# Fitting a nanobody to a Zitchvirus helix-turn-helix protein

How does a binder cover a surface where oily side chains, charged groups and exposed backbone lie side by side? That is the problem posed by this site on a helix-turn-helix DNA binding domain protein from Zitchvirus. Burying nonpolar groups is generally favorable, but polar groups need new partners when they lose their water.

Target sequence: MPACTSCGEKIIFATTANGKQMPVDELPNMTKGNQRLVRLDDGLWGAESLGAVAAQQARDAGELLYLSHFATCPRGPAHRRR

Starting nanobody: QVQLQESGGGLVQPGGSLRLSCAASGFTISDYDMSWVRQAPGEGREWVSSILKLGDITYYADSVKGRFTIARDNVKNTLYLLMDSLKSDDTAVYYCARHSPEYYTRPESWGQGTQVTVSS

Co-folded model of the target and the binder:
Amino acid sequence: MPACTSCGEKIIFATTANGKQMPVDELPNMTKGNQRLVRLDDGLWGAESLGAVAAQQARDAGELLYLSHFATCPRGPAHRRR
Amino acid sequence: QVQLQESGGGLVQPGGSLRLSCAASGFTISDYDMSWVRQAPGEGREWVSSILKLGDITYYADSVKGRFTIARDNVKNTLYLLMDSLKSDDTAVYYCARHSPEYYTRPESWGQGTQVTVSS
């Protein structure tokens, strides 16, 4: 099970539209989630980012959306100024 | 053949309680993320609650949090929605949904629904 090397929380690696690997939290976030996960042909995960309005509409319709771990990592807020 | 059959709806007064059931056949309910969604007349679908195959972790829409409970019985292959403190805004057809194995995030299969009416 992959985990964040900084905080130890469980993550899923997903490929973005640009071909880059992005860590997402293992559990969906139905308040702020904006990443749609899809199963790719090779059995790995792809991620599609939704804009705020589209993400809210998808969650309201029952879609389980995820957040990038970069947005939720406990060590992340320590790097941002208050 | 994937089938979902909801039951347990009815007419209740405000403050009342109901338990909805969703019997699943053609698949094992514990292998999928499952949800309840509802649809009031003239409105779009509204997500109510989900239970994940991962650890039976549960989620609730803000409008029902604290009043509704999602659960499943893997022996009976059945999903439940326990509804307490019902309000008129809860009036809707309630659908049980299985999430897609290909679009992991999306509900893909639905039952025929069960009507819940909250009225004095």
């Amino acid at each position: 099970m992959p985990a964040c090397t900084s905080c130890g929380e469980k993550i899923i690696f997903a490929t973005t539209a640009n071909g880059k690997q992005m860590p997402v939290d293992e559990l969906p976030n139905m308040t702020k989630g904006n990443q749609r996960l899809v199963r790719l042909d090779d059995g790995l995960w792809g991620a599609e980012s939704l804009g705020a309005v589209a993400a809210q509409q998808a969650r309201d319709a029952g879609e389980l959306l995820y957040l990038s771990h970069f947005a939720t990592c406990p060590r992340g807020p320590a790097h941002r100024r208050r | 053949q994937v089938q979902l059959q909801e039951s347990g709806g009815g007419l209740v007064q405000p403050g009342g309680s109901l338990r909805l059931s969703c019997a699943a056949s053609g698949f094992t309910i514990s292998d999928y993320d499952m949800s309840w969604v509802r649809q009031a007349p003239g409105e779009g679908r509204e997500w109510v609650s989900s239970i994940l195959k991962l650890g039976d972790i549960t989620y609730y829409a803000d409008s029902v949090k604290g009043r509704f409970t999602i659960a499943r019985d893997n022996v009976k292959n059945t999903l439940y929605l326990l509804m307490d403190s019902l309000k008129s805004d809860d009036t809707a057809v309630y659908y049980c949904a299985r999430h897609s194995p290909e679009y992991y995030t999306r509900p893909e299969s639905w039952g025929q629904g069960t009507q819940v009416t909250v009225s004095s």

Residues are numbered sequentially along each chain, not by an antibody scheme. At the start, the binder's CDR2 loop lies against target Leu27 and Pro28, and its framework Trp47 meets target Met30 and Gly62. Its CDR3 loop reaches target Leu37, Arg39 and the loop from Gly62 to Leu64.

Nothing here is measured in a lab: structures and outcomes alike are computed. Each step alters the current lead, the best design so far, and is compared with it.

## 1. E102F

Is E102F likely to hurt the interaction with the target?

Prediction: No, binding probably stays about the same, and the starting design remains the lead.

Glu102 in CDR3 forms a backbone-to-backbone hydrogen bond with target Arg39, whereas phenylalanine only grazes that residue. The bond seems dispensable at this position.

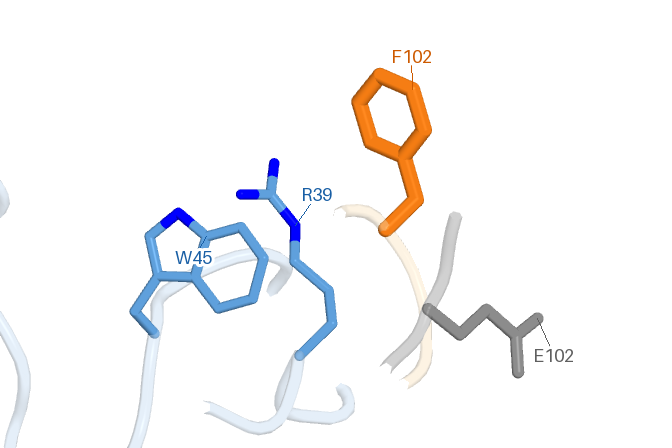
E102F near target Arg39 and Trp45, with the old binder overlaid on the new pose, the old side chain gray, the new one orange and target residues blue. Dashes in these pictures mark polar contacts in a single prediction; the description keeps to bonds found in a majority of the models.

## 2. S50A

If the binder carried S50A, would it bind more strongly?

Prediction: No, binding is expected to weaken, so serine stays.

Ser50 in CDR2 only brushes target Leu64. The alanine variant cannot be placed reliably on the target, so the contacts leave the loss unexplained.

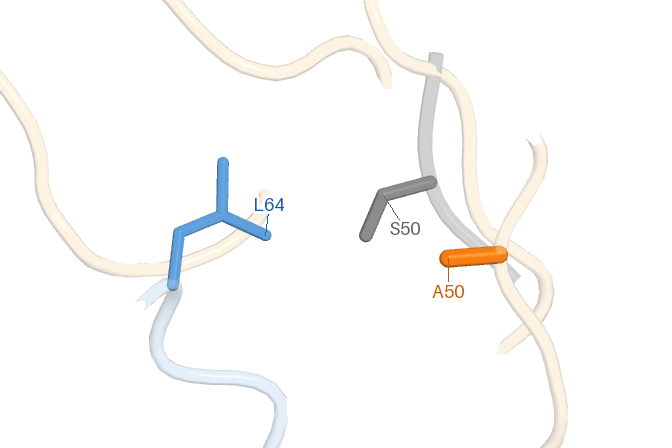
S50A beside target Leu64.

## 3. S50V+R106A

Is the nanobody a worse binder after S50V+R106A?

Prediction: No, modelled binding is about the same, and neither substitution is kept.

Val50 in CDR2 rests against target Leu64. In CDR3, Ala106 gives up arginine's salt bridge to target Glu63 but also removes a positive charge near target Arg36. Binder Thr105 loses its hydrogen bond to Glu63 as well. Gains and losses may cancel.

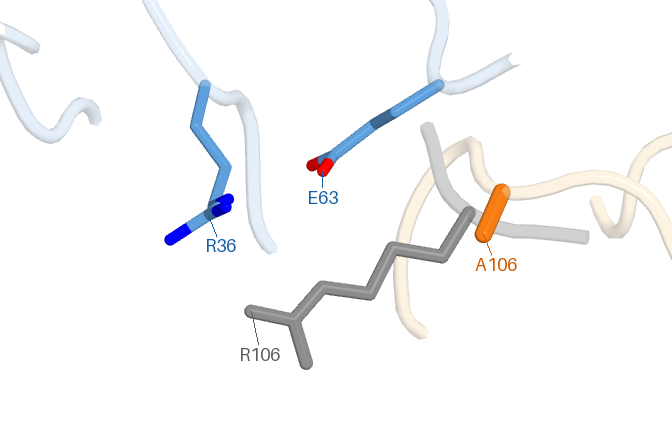
R106A with target Arg36 and Glu63.

## 4. Y104S

Is it fair to say that Y104S outperforms the current lead?

Prediction: No, computed binding is on par, and tyrosine stays.

Either side chain at this CDR3 position makes only glancing contact with target Leu37, suggesting that the ring contributes little in this design.

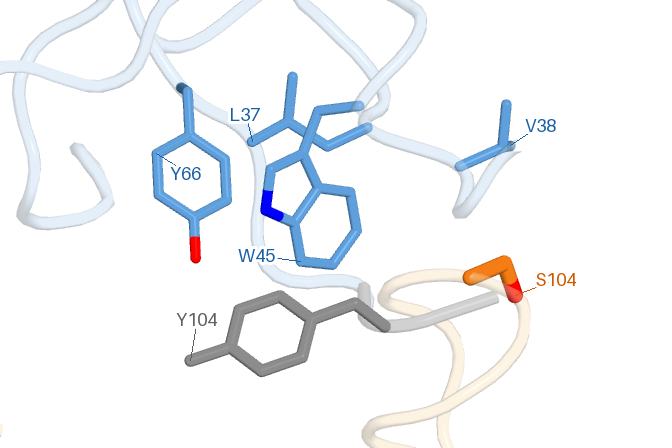
Y104S with target Leu37, Val38, Trp45 and Tyr66.

## 5. P107Y

How would binding shift if the binder took on P107Y?

Prediction: It would likely weaken greatly, so proline is retained.

Pro107 in CDR3 sits against target Gly62, while the tyrosine variant has no dependable bound arrangement. A compact ring that restrains the loop may suit this close approach to the target's backbone.

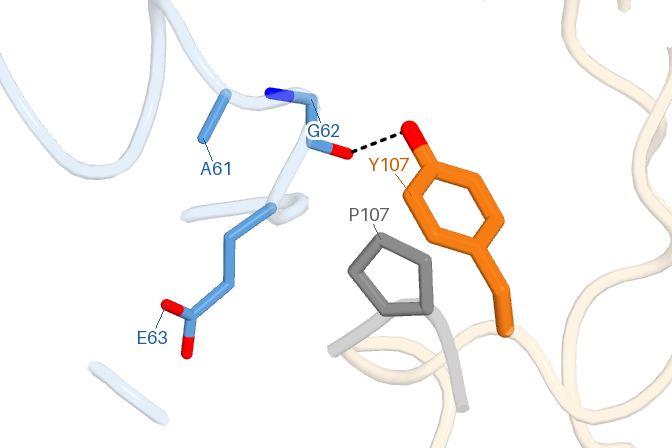
P107Y near target Ala61, Gly62 and Glu63.

## 6. Y59L

What does Y59L do to affinity for the target?

Prediction: It raises the computed affinity, and this variant becomes the current lead.

Tyr59 in CDR2 touches target Pro28 and Met30 and hydrogen-bonds to the Pro28 backbone. Leucine keeps only the packing against Pro28. Fewer contacts do not explain a gain, though a smaller nonpolar side chain may fit the proline ring more comfortably.

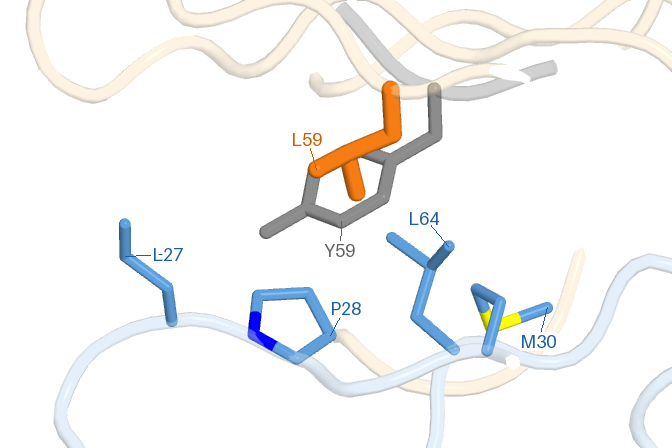
Y59L with target Leu27, Pro28, Met30 and Leu64.

## 7. T105R

Is T105R likely to harm the interaction?

Prediction: No, it should help, and it joins Y59L in the lead.

Both residues at this CDR3 position contact target Leu64 and Tyr66 and pair with the Leu64 backbone. Arginine trades target Leu37 for Trp45, and binder Tyr103 gains a backbone hydrogen bond with target Arg39. A long, flat-tipped cation suits aromatic neighbors, which may account for the improvement.

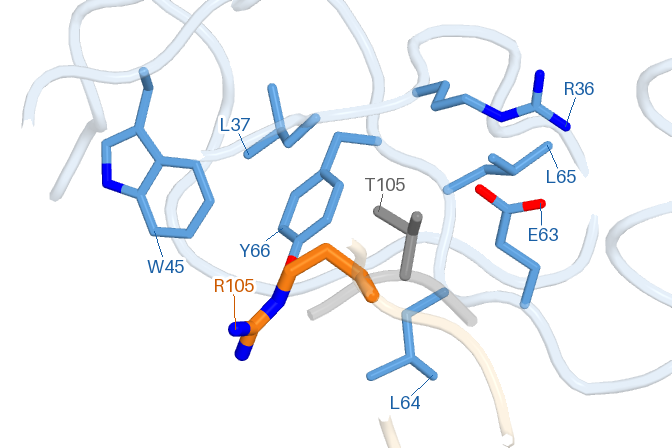
T105R among target Leu37, Trp45, Leu64 and Tyr66.

## 8. L54H+Y103K

Would binding get stronger with L54H+Y103K?

Prediction: Yes, it is expected to strengthen, and both substitutions carry forward.

In CDR2, Leu54 leans on target Glu26, while histidine finds no lasting partner. In CDR3, Lys103 keeps the backbone bond to target Arg39 and adds contact with Val38, plausibly through its hydrocarbon stem. Neither substitution is tested alone, so the credit cannot be assigned.

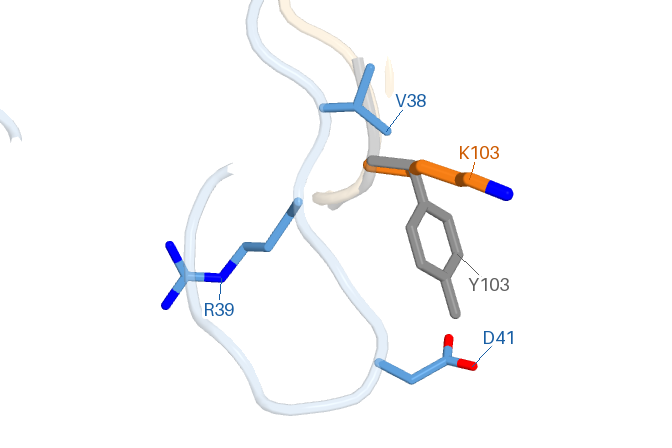
Y103K with target Val38, Arg39 and Asp41.

## 9. S50I+P107E

Does S50I+P107E make a worse binder than the current lead?

Prediction: Yes, modelled binding is far worse, and the pair is dropped.

The lead's Ser50 skims target Leu64 and its Pro107 meets target Gly62, but the variant yields no trustworthy placement. Losing the proline is a plausible cause given step 5, although isoleucine may contribute.

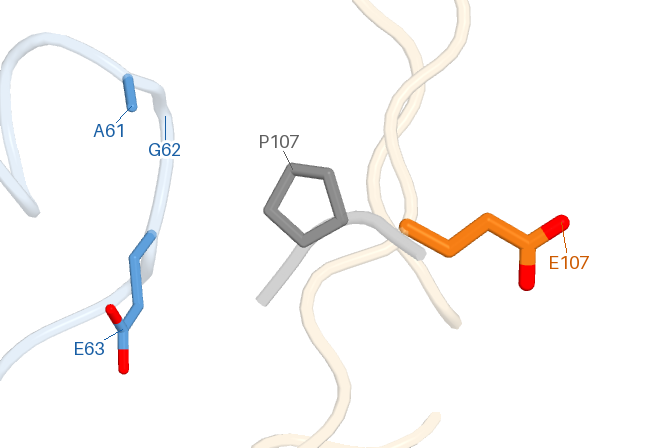
P107E near target Ala61, Gly62 and Glu63.

## 10. S50N+R106E

Can S50N+R106E be said to outperform the current lead?

Prediction: No, its computed binding falls far short, and the lead stands.

Glutamate at binder position 106 would replace the salt bridge to target Glu63 with like charges, and Asn50 would bring a polar amide near target Leu64. Either could hurt, but the variant's position is too uncertain to tell.

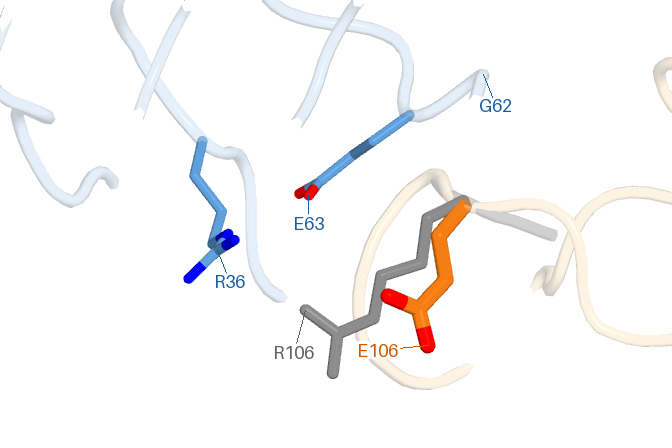
R106E with target Arg36, Gly62 and Glu63.

## 11. R105F+P107H

How would binding change with R105F+P107H?

Prediction: It would likely weaken sharply, so neither is adopted.

In the lead, Arg105 lies against target Trp45, Leu64 and Tyr66, hydrogen-bonding to the last two, and Pro107 covers target Gly62. Neither replacement holds a stable contact. The binder shifts and its Arg106 loses the salt bridge to target Glu63, suggesting that this stretch of CDR3 works as a unit.

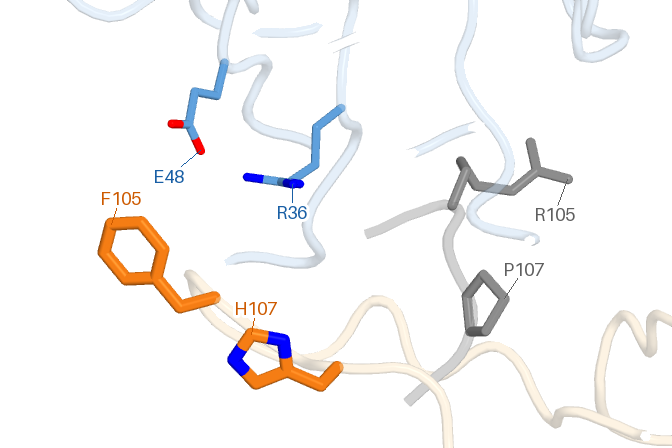
R105F+P107H near target Arg36 and Glu48, with the old binder overlaid on the new pose.

## 12. Y104G+R106P

What happens to affinity with Y104G+R106P?

Prediction: Computed affinity drops steeply, and the lead is unchanged.

Binder Tyr104, which now rests on target Val38, gives way to a glycine that bonds to the backbone of target Leu37. Pro106 loses the salt bridge and scarcely reaches target Glu63, while binder Lys103 leaves Val38. Glycine loosens a backbone and proline constrains it, so either could distort CDR3.

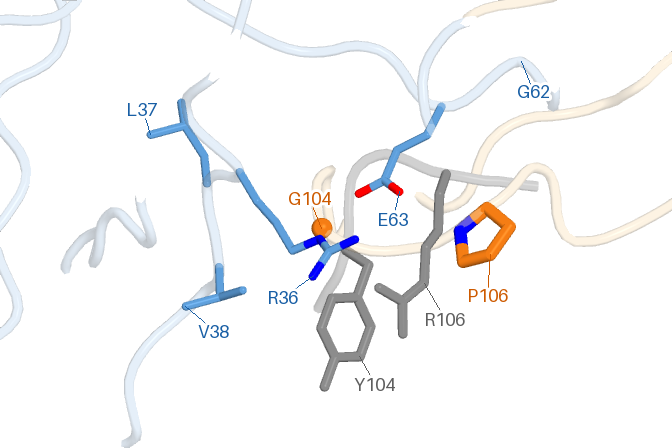
Y104G+R106P with target Arg36, Leu37, Val38, Gly62 and Glu63.

## 13. L59D

Is L59D likely to hurt the interaction?

Prediction: Yes, it probably does, so leucine stays.

Binder Leu59 nestles against target Pro28, whereas aspartate loses that contact and merely grazes target Met30. A short, charged side chain is presumably a poor match for this nonpolar patch.

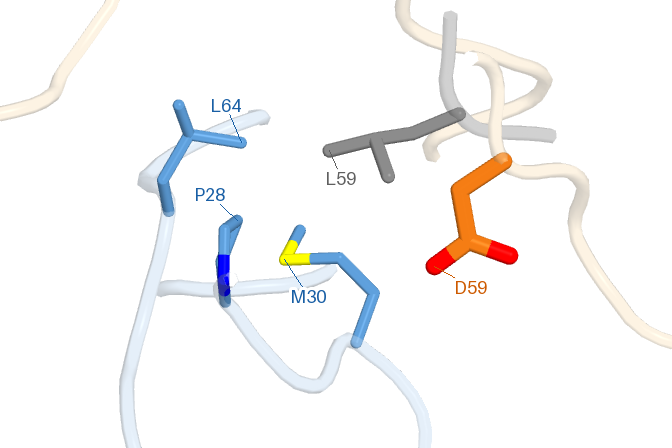
L59D with target Pro28, Met30 and Leu64.

## 14. R105K+P107E

If the binder carried R105K+P107E, would it hold the target more tightly?

Prediction: No, binding is expected to be much weaker, and the pair is set aside.

Binder position 105 lets go of target Trp45, Leu64 and Tyr66, and position 107 leaves target Gly62. Keeping a positive charge at 105 is not enough here, but Glu107 prevents a verdict on lysine alone.

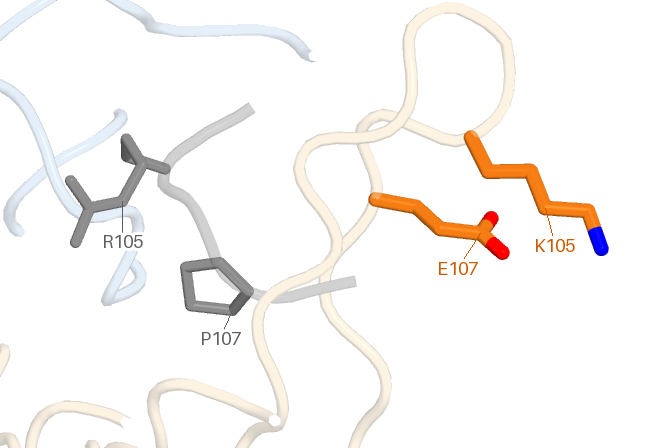
R105K+P107E, with the old binder overlaid on the new pose and no target residue close enough to draw.

## 15. K103R

Is the binder worse after K103R than the current lead?

Prediction: No, it should bind about equally well, and lysine stays.

Binder Arg103 preserves the contact with target Val38 and the backbone pairing with target Arg39. It adds another hydrogen bond to the Arg39 backbone without evident benefit, perhaps because that bond only replaces one to water.

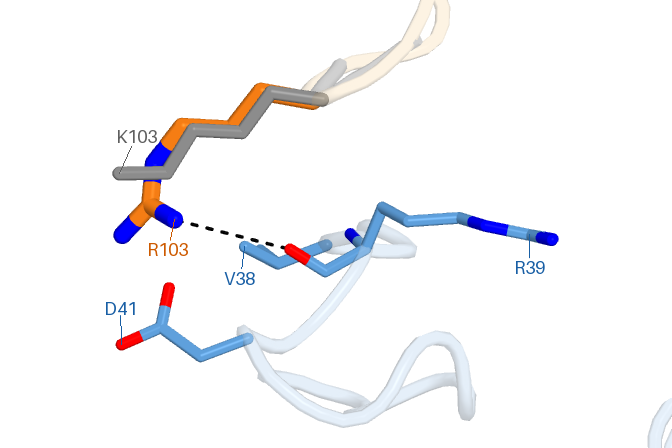
K103R with target Val38, Arg39 and Asp41.

## 16. K103R+R106P

Is it true that K103R+R106P outperforms the current lead?

Prediction: No, modelled binding is far poorer, and the lead is kept.

The lead's Lys103 engages target Val38 and Arg39, and its Arg106 pairs with target Glu63. The variant settles into no reliable arrangement. Because K103R alone is neutral, Pro106 is the likely cause. Alanine is tolerated there alongside S50V, so proline's backbone constraint may matter more than the lost charge.

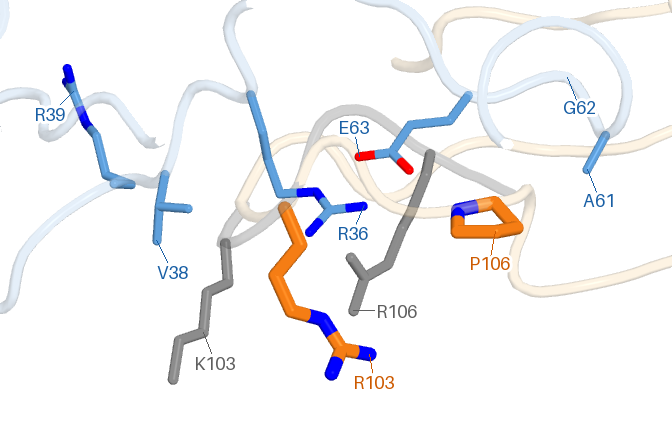
K103R+R106P with target Arg36, Val38, Arg39 and Glu63.

## What does this target want from a binder?

The best design overall is the lead from step 8, L54H+Y59L+Y103K+T105R. It is predicted to bind far better than the start, with a confidently modelled interface.

Final sequence: QVQLQESGGGLVQPGGSLRLSCAASGFTISDYDMSWVRQAPGEGREWVSSILKHGDITLYADSVKGRFTIARDNVKNTLYLLMDSLKSDDTAVYYCARHSPEKYRRPESWGQGTQVTVSS

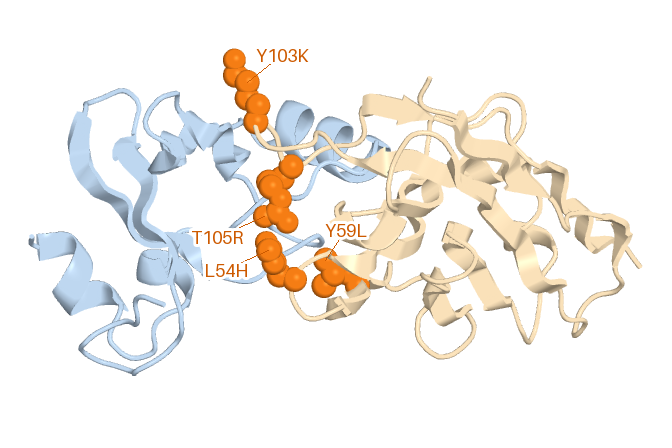
The whole final complex, with the target pale blue, the binder pale orange and side chains that differ from the start as orange spheres.

The predictions favor an interface centered on CDR3. They prefer arginine at 105 against target Trp45, Leu64 and Tyr66, and proline at 107 against target Gly62. At 103, lysine and arginine serve equally, lying along target Val38 while the backbone pairs with target Arg39. Binder Arg106 supplies a salt bridge to target Glu63, though it may not be essential.

Outside CDR3, the predictions favor leucine at 59 against target Pro28 over tyrosine or aspartate. Binder Trp47, Leu52 and Ile57 add packing but are untested, and His54 has no demonstrated role of its own.

The predictions argue against alanine at binder position 50 and proline at 106. Glutamate at 106 is also suspect, though it is tried only in a pair. Replacing Pro107 looks especially risky, since every variant that does so is predicted to bind far worse.